# Side-chain chemistry at a nanobody interface with a bacterial GFA family protein

The site considered here, on a bacterial GFA family protein, mixes charged and nonpolar side chains with accessible backbone groups, spread over strands and loops. A binder must replace the water around these polar groups with suitable partners while fitting the shape between them. All structures and binding outcomes below come from computation rather than experiment.

Target sequence: MAGLEHVAATLACRRWDSLDLAGLPPSAPRTCWCDLMSNEAQSMSQMSDKFAGGCLCGAVRFLATGTPKGVFWCHCQSCRRHSGAPVSVFVGFELDAYAVTKGEITKFKSSPGTTRGFCRTCDSTLTCEVDQLPTETHFHVGAFDEPATFEPAKHLFRNEQLPWLHLK

Starting nanobody: QVQLVETGGGLVQAGGSLRLSCATSGFTKDVRLSGWYRQAPGKERELVASINRRGTLLYADSVKGRFTISRDNAKNTISLEMNSLKPDDTAVYYCNIEFSTNRGESNWGQGTQVTVSS

Co-folded model of the target and the binder:
Amino acid sequence: MAGLEHVAATLACRRWDSLDLAGLPPSAPRTCWCDLMSNEAQSMSQMSDKFAGGCLCGAVRFLATGTPKGVFWCHCQSCRRHSGAPVSVFVGFELDAYAVTKGEITKFKSSPGTTRGFCRTCDSTLTCEVDQLPTETHFHVGAFDEPATFEPAKHLFRNEQLPWLHLK
Amino acid sequence: QVQLVETGGGLVQAGGSLRLSCATSGFTKDVRLSGWYRQAPGKERELVASINRRGTLLYADSVKGRFTISRDNAKNTISLEMNSLKPDDTAVYYCNIEFSTNRGESNWGQGTQVTVSS
Repeated sequence: MAGLEHVAATLACRRWDSLDLAGLPPSAPRTCWCDLMSNEAQSMSQMSDKFAGGCLCGAVRFLATGTPKGVFWCHCQSCRRHSGAPVSVFVGFELDAYAVTKGEITKFKSSPGTTRGFCRTCDSTLTCEVDQLPTETHFHVGAFDEPATFEPAKHLFRNEQLPWLHLK
Repeated sequence: QVQLVETGGGLVQAGGSLRLSCATSGFTKDVRLSGWYRQAPGKERELVASINRRGTLLYADSVKGRFTISRDNAKNTISLEMNSLKPDDTAVYYCNIEFSTNRGESNWGQGTQVTVSS
């Protein structure tokens, strides 16, 4: 089965065009494994690991880089009430992997151990931060400019899923 | 008590240079991000440059090649060297640090005015 090495080399050769970000891997098949680990072979436009997003009105912007820590569905009631949606999808990034690039995220401590971020101008929900995962911030997937990039891998609080919501 | 004190702002002609400095003190928490932001009248505060714990730099597109951020951990200072200044760089410049704990708690200085005249 030659596809695994070919697929890995293809993925390792794609790096996003990053302004001032660290270099990304070379395209050589034997060194492509190193590219996933080190980003030594830079290409200004070969792979996207730079993910911009923000609120509806444009007052708040952010930039996240690198591989997300995880992408997941959350069915809990608190997420439903905060967003007004029947379910949320979150994208987790390490604290070192993102920065607010315009405006600021307004924080609301919604319960002990949970802080939710939003835009004070347009009310867009942007982040959720939980004490159980202290080294990462979770962004609502809808806040990213290209949300299709982030496919959720697992469901949290599935026992609270609305009965008419049919997800795989 | 966290303290951030900016110095080095002022009035300069277009094409000139300034160096901003931010003295940081009064904390033992781990810092995840150090940076400079600016706010022009009528605009939201925007990132100019930042440096994270790993030394990764991020610059706003409008300042790339002209501005350089640096950090001196021995002196607890964050500096911004600004070259080839343009009137569009006119703003209040703020030093910022964010802690790793408390979900990226931000701390801001009082700001220093930079005015670039044509």

Numbering is sequential along each chain, not by an antibody scheme. Every mutation is in the binder, and each variant is built on and compared with the working design, the best so far.

## 1. R32Y

Per the model, binding after R32Y falls sharply. In CDR1, Arg32 packs against target Leu95 and Tyr98 and hydrogen-bonds to their backbone. The tyrosine variant yields no reliable pose, so the cause is uncertain, but a rigid ring probably cannot reproduce arginine's reach and hydrogen bonding.

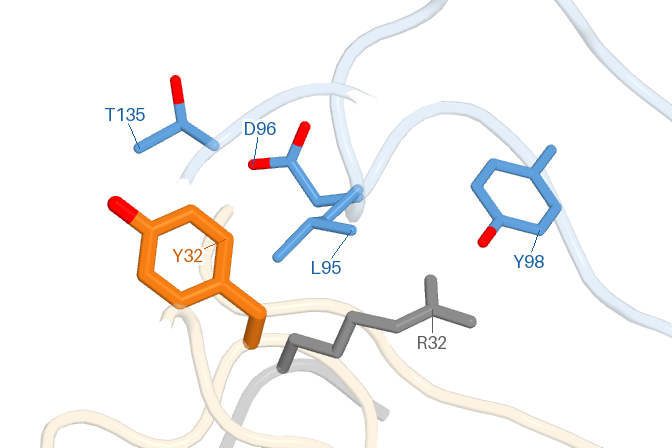
R32Y near target Leu95, Asp96, Tyr98 and Thr135, with the old side chain gray, the new one orange and target residues blue. In every panel, a dashed line is a polar contact in that particular model; a bond that most other predictions lack is treated as absent in the text.

## 2. L57F

For L57F, the prediction is that binding holds about steady. Neither leucine nor phenylalanine at this CDR2 position makes lasting contact with the target, so the larger ring apparently has nothing to engage. Leu57 stays.

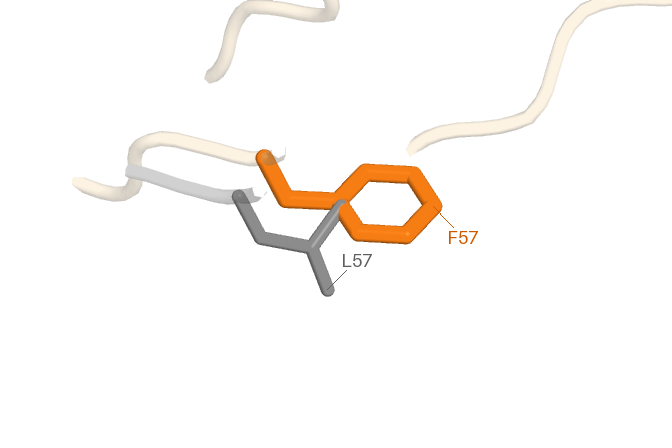
L57F, with no target residue close enough to be drawn.

## 3. R54K

With R54K, predicted affinity rises. Arg54 in CDR2 forms a salt bridge with target Glu94; lysine keeps it and also packs against target Asp96. Its slimmer tip may fit better between these acidic residues while supplying the same charge. R54K enters the working design.

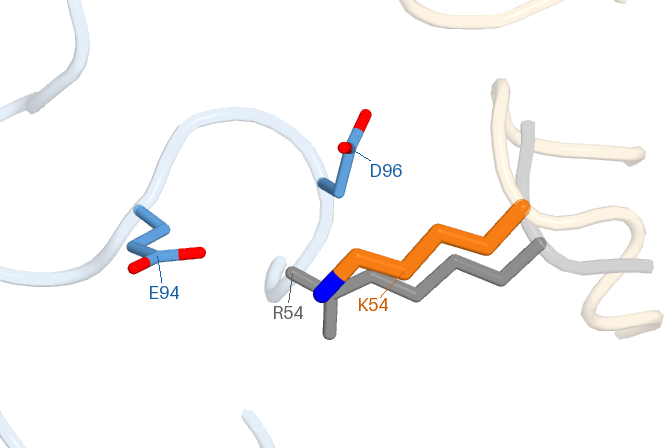
R54K beside target Glu94 and Asp96.

## 4. R53L

Modelled binding after R53L drops steeply. Arg53 in CDR2 packs against target Asp96 and forms a salt bridge with it, whereas leucine only grazes it. Binder Asn52 gains packing on Asp96, but this seemingly cannot replace the lost charge pairing. Arg53 stays.

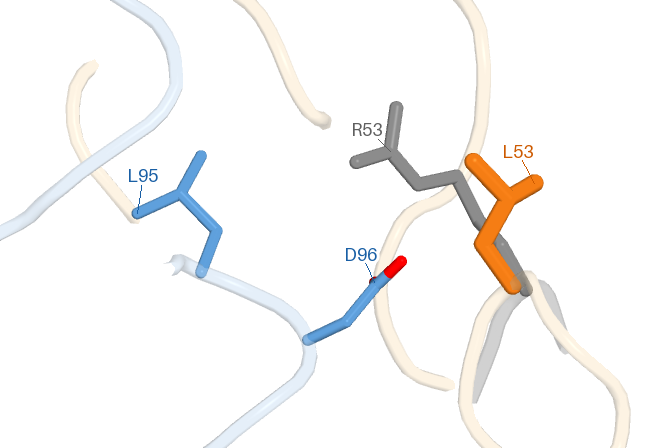
R53L beside target Leu95 and Asp96.

## 5. L33I

The computed result for L33I is improved binding. Both isomers pack on target Ala99 from CDR1, and the new contact appears elsewhere, as a hydrogen bond from framework Trp108 to target Glu104. Isoleucine's branching nearer the backbone may subtly reseat the binder, though the local contacts do not explain the gain. L33I is carried forward.

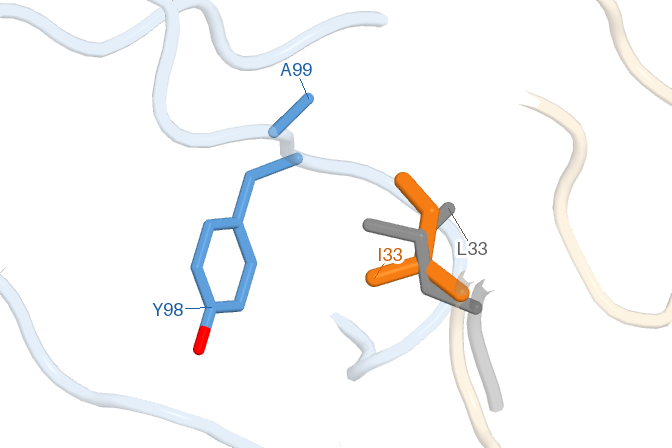
L33I beside target Tyr98 and Ala99.

## 6. N52H

When N52H is introduced, predicted affinity falls substantially. Asn52 in CDR2 hydrogen-bonds to the backbone of target Asp96. Histidine keeps that bond, packs on Asp96 and also bonds to the backbone of target Tyr98. These richer contacts do not account for the loss; the bulkier ring may impose strain. Asn52 stays.

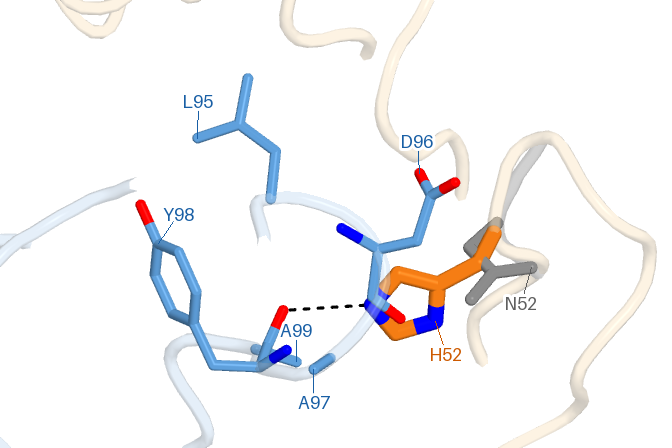
N52H beside target Leu95, Asp96, Ala97, Tyr98 and Ala99.

## 7. R103L

In the model, R103L moves binding downward. Arg103 in CDR3 only brushes target Lys107 and Thr115 in the working design. Leu103 hydrogen-bonds to Lys107 through its own backbone, but its nonpolar side chain finds no steady partner and may suit these polar surroundings poorly. The mutation is dropped.

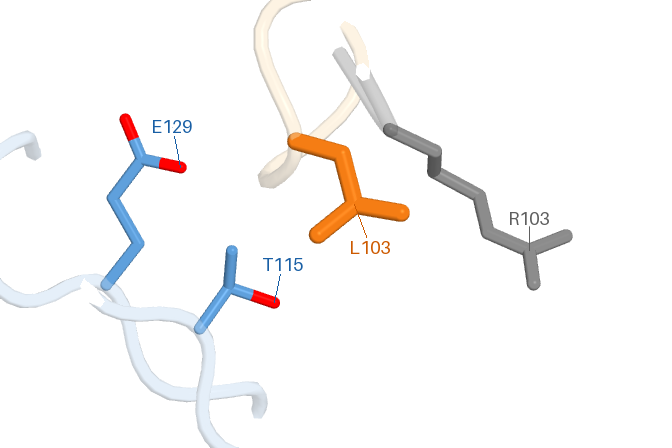
R103L near target Thr115 and Glu129, with the old binder laid onto the new pose.

## 8. R32N

R32N is predicted to weaken binding greatly. Asparagine retains arginine's packing and hydrogen bonding at target Leu95, but engages target Asp96 in place of Tyr98. Binder Asn52 gains packing on Asp96, while binder Ile33 and Trp108 lose their respective contacts with target Ala99 and Glu104. The shorter side chain seems to shift the wider interface, and Arg32 stays.

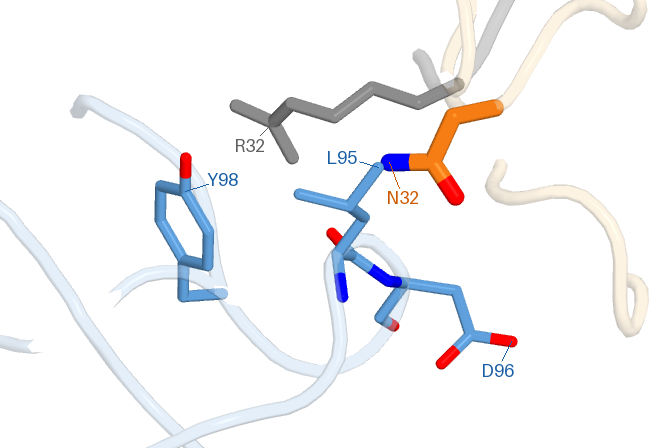
R32N beside target Leu95, Asp96 and Tyr98.

## 9. E98W

With E98W, expected affinity drops markedly. Binder Glu98 in CDR3 makes only glancing contact with target Val100. Tryptophan might offer that valine a nonpolar surface, but the variant has no dependable pose. Excess bulk or loss of the charge could be responsible, and Glu98 stays.

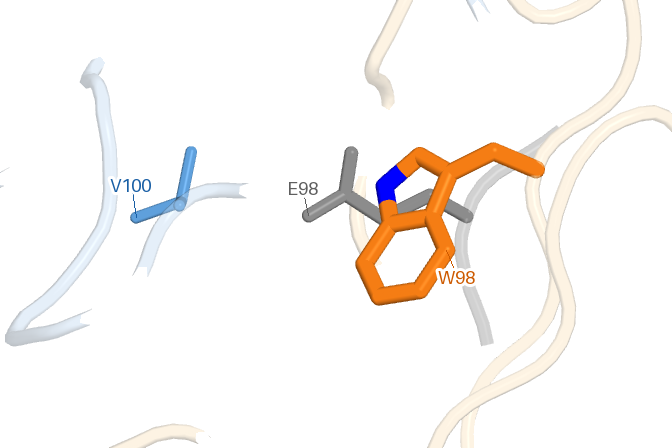
E98W near target Val100.

## 10. R32Y

Per the model, R32Y, now made in the R54K/L33I background, sends binding sharply downward. Again no trustworthy pose emerges to replace arginine's contacts with target Leu95 and Tyr98. Together with the asparagine variant, this suggests that the position needs a long, flexible hydrogen-bond donor. Arg32 stays.

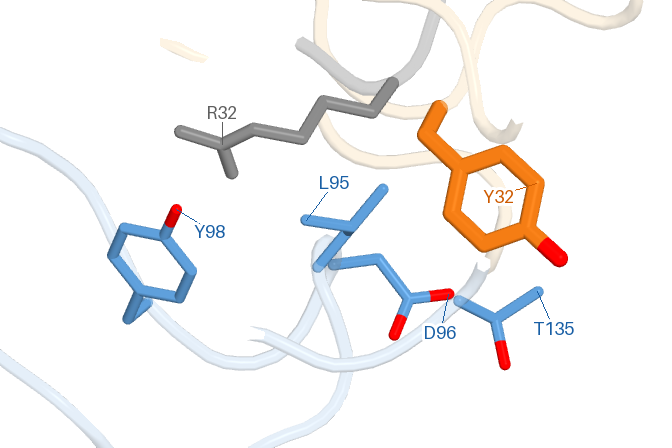
R32Y near target Leu95, Asp96, Tyr98 and Thr135.

## 11. S100T

For S100T, computed binding is essentially unchanged. Ser100 in CDR3 lightly touches target Leu95 and Pro134. Threonine, with its extra methyl group, packs on Leu95, but this small nonpolar contact apparently contributes little. Ser100 stays.

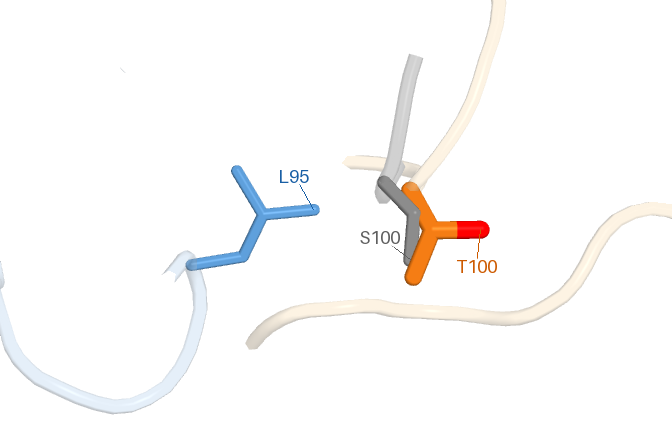
S100T beside target Leu95.

## 12. N52D

Under N52D, predicted affinity declines steeply. Aspartate resembles asparagine in size, but cannot donate its hydrogen bond to the backbone of target Asp96, and it brings negative charge near that acidic residue. It now scarcely contacts Asp96; binder Lys54 also loses its packing there, and binder Trp108 its bond to target Glu104. Taken with histidine, this suggests a need for a compact, neutral donor. Asn52 stays.

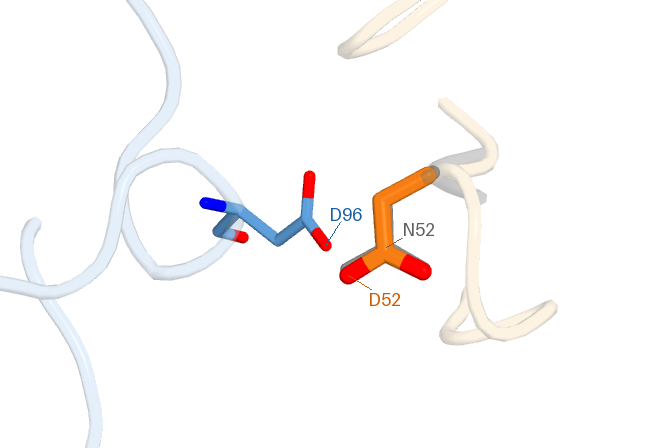
N52D beside target Asp96.

## 13. S100I

Modelled binding after S100I moves neither clearly up nor down. Where serine brushes target Leu95 and Pro134, isoleucine merely grazes Leu95. The similar results for serine, threonine and isoleucine suggest a tolerant, peripheral position. The working design is unchanged.

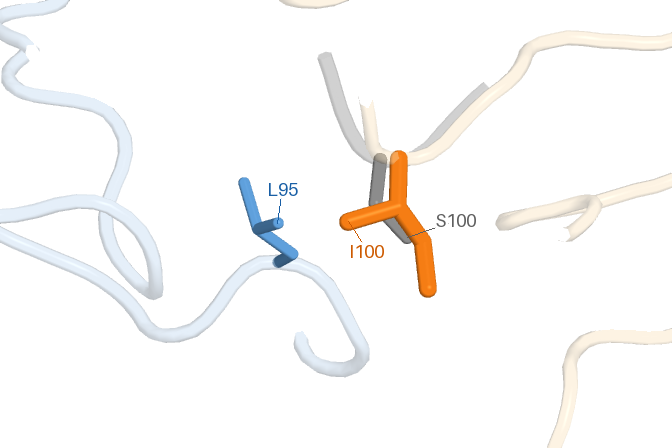
S100I beside target Leu95.

## 14. R103I

The prediction for R103I is that binding deteriorates. Arginine's faint contacts with target Lys107 and Thr115 disappear, and isoleucine forms no stable ones. As with leucine, a branched nonpolar group appears less suitable here than a flexible, charged one. The mutation is dropped.

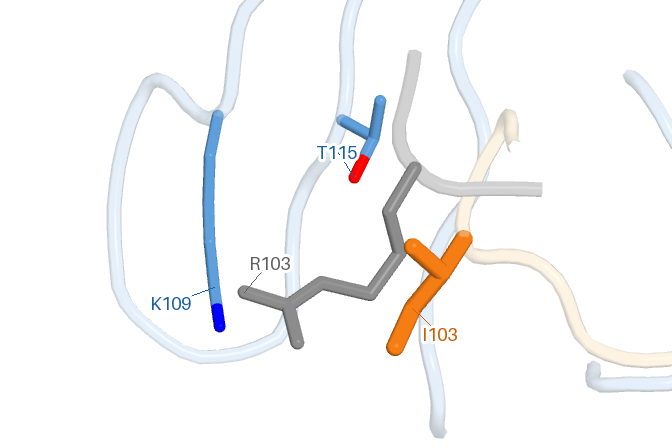
R103I near target Lys109 and Thr115.

## 15. R103G

With R103G, computed affinity rises. In place of arginine's marginal contacts, binder Gly103 hydrogen-bonds through its backbone to target Glu129. The neighbouring binder Asn102 now packs on Glu129 and hydrogen-bonds to target Thr115 and the backbone of target Gly113. Glycine probably gives CDR3 room and flexibility that arginine, leucine and isoleucine all deny it. R103G is kept.

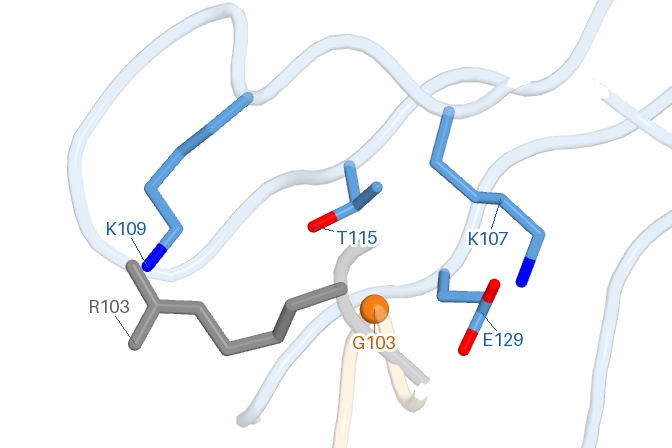
R103G near target Lys107, Lys109, Thr115 and Glu129.

## The resulting design and what the target favors

The best design overall is L33I/R54K/R103G. It is predicted to bind far better than the starting nanobody, and its interface is modelled with confidence.

Final sequence: QVQLVETGGGLVQAGGSLRLSCATSGFTKDVRISGWYRQAPGKERELVASINRKGTLLYADSVKGRFTISRDNAKNTISLEMNSLKPDDTAVYYCNIEFSTNGGESNWGQGTQVTVSS

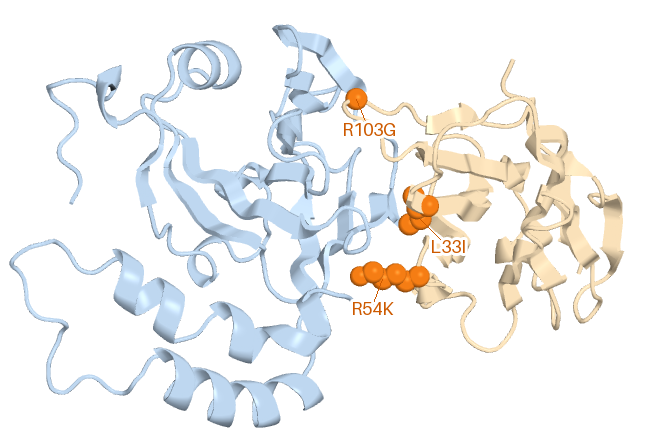
The whole final complex, with the target pale blue, the binder pale orange and the side chains that differ from the start as orange spheres.

The predictions favor precise polar partners for the target stretch from Glu94 to Tyr98. These are a long donor, Arg32, for the backbone of Leu95 and Tyr98; a compact, neutral donor, Asn52, for the backbone of Asp96; and positive charges, Arg53 and Lys54, for Asp96 and Glu94 respectively. Against target Ala99, they prefer isoleucine to leucine at binder position 33. In CDR3 they favor glycine at 103, with binder Asn102 reaching target Gly113, Thr115, Glu129 and Asp131.

The framework also contributes, although it was not varied. Binder Tyr37, Arg45 and Leu47 hydrogen-bond to the target backbone at Val100, Gly103 and Thr101 respectively, binder Glu44 packs on target Ala59 and Lys102, and binder Trp108 bonds to target Glu104. From CDR2, the likewise untested Leu58 packs on target Leu63.

On the binder, the predictions argue against tyrosine or asparagine at 32, a ring or negative charge at 52, exchanging the charge at 53 for leucine, tryptophan at 98, and branched nonpolar side chains at 103. Positions 57 and 100 tolerate the mutations tried but offer no clear predicted gain.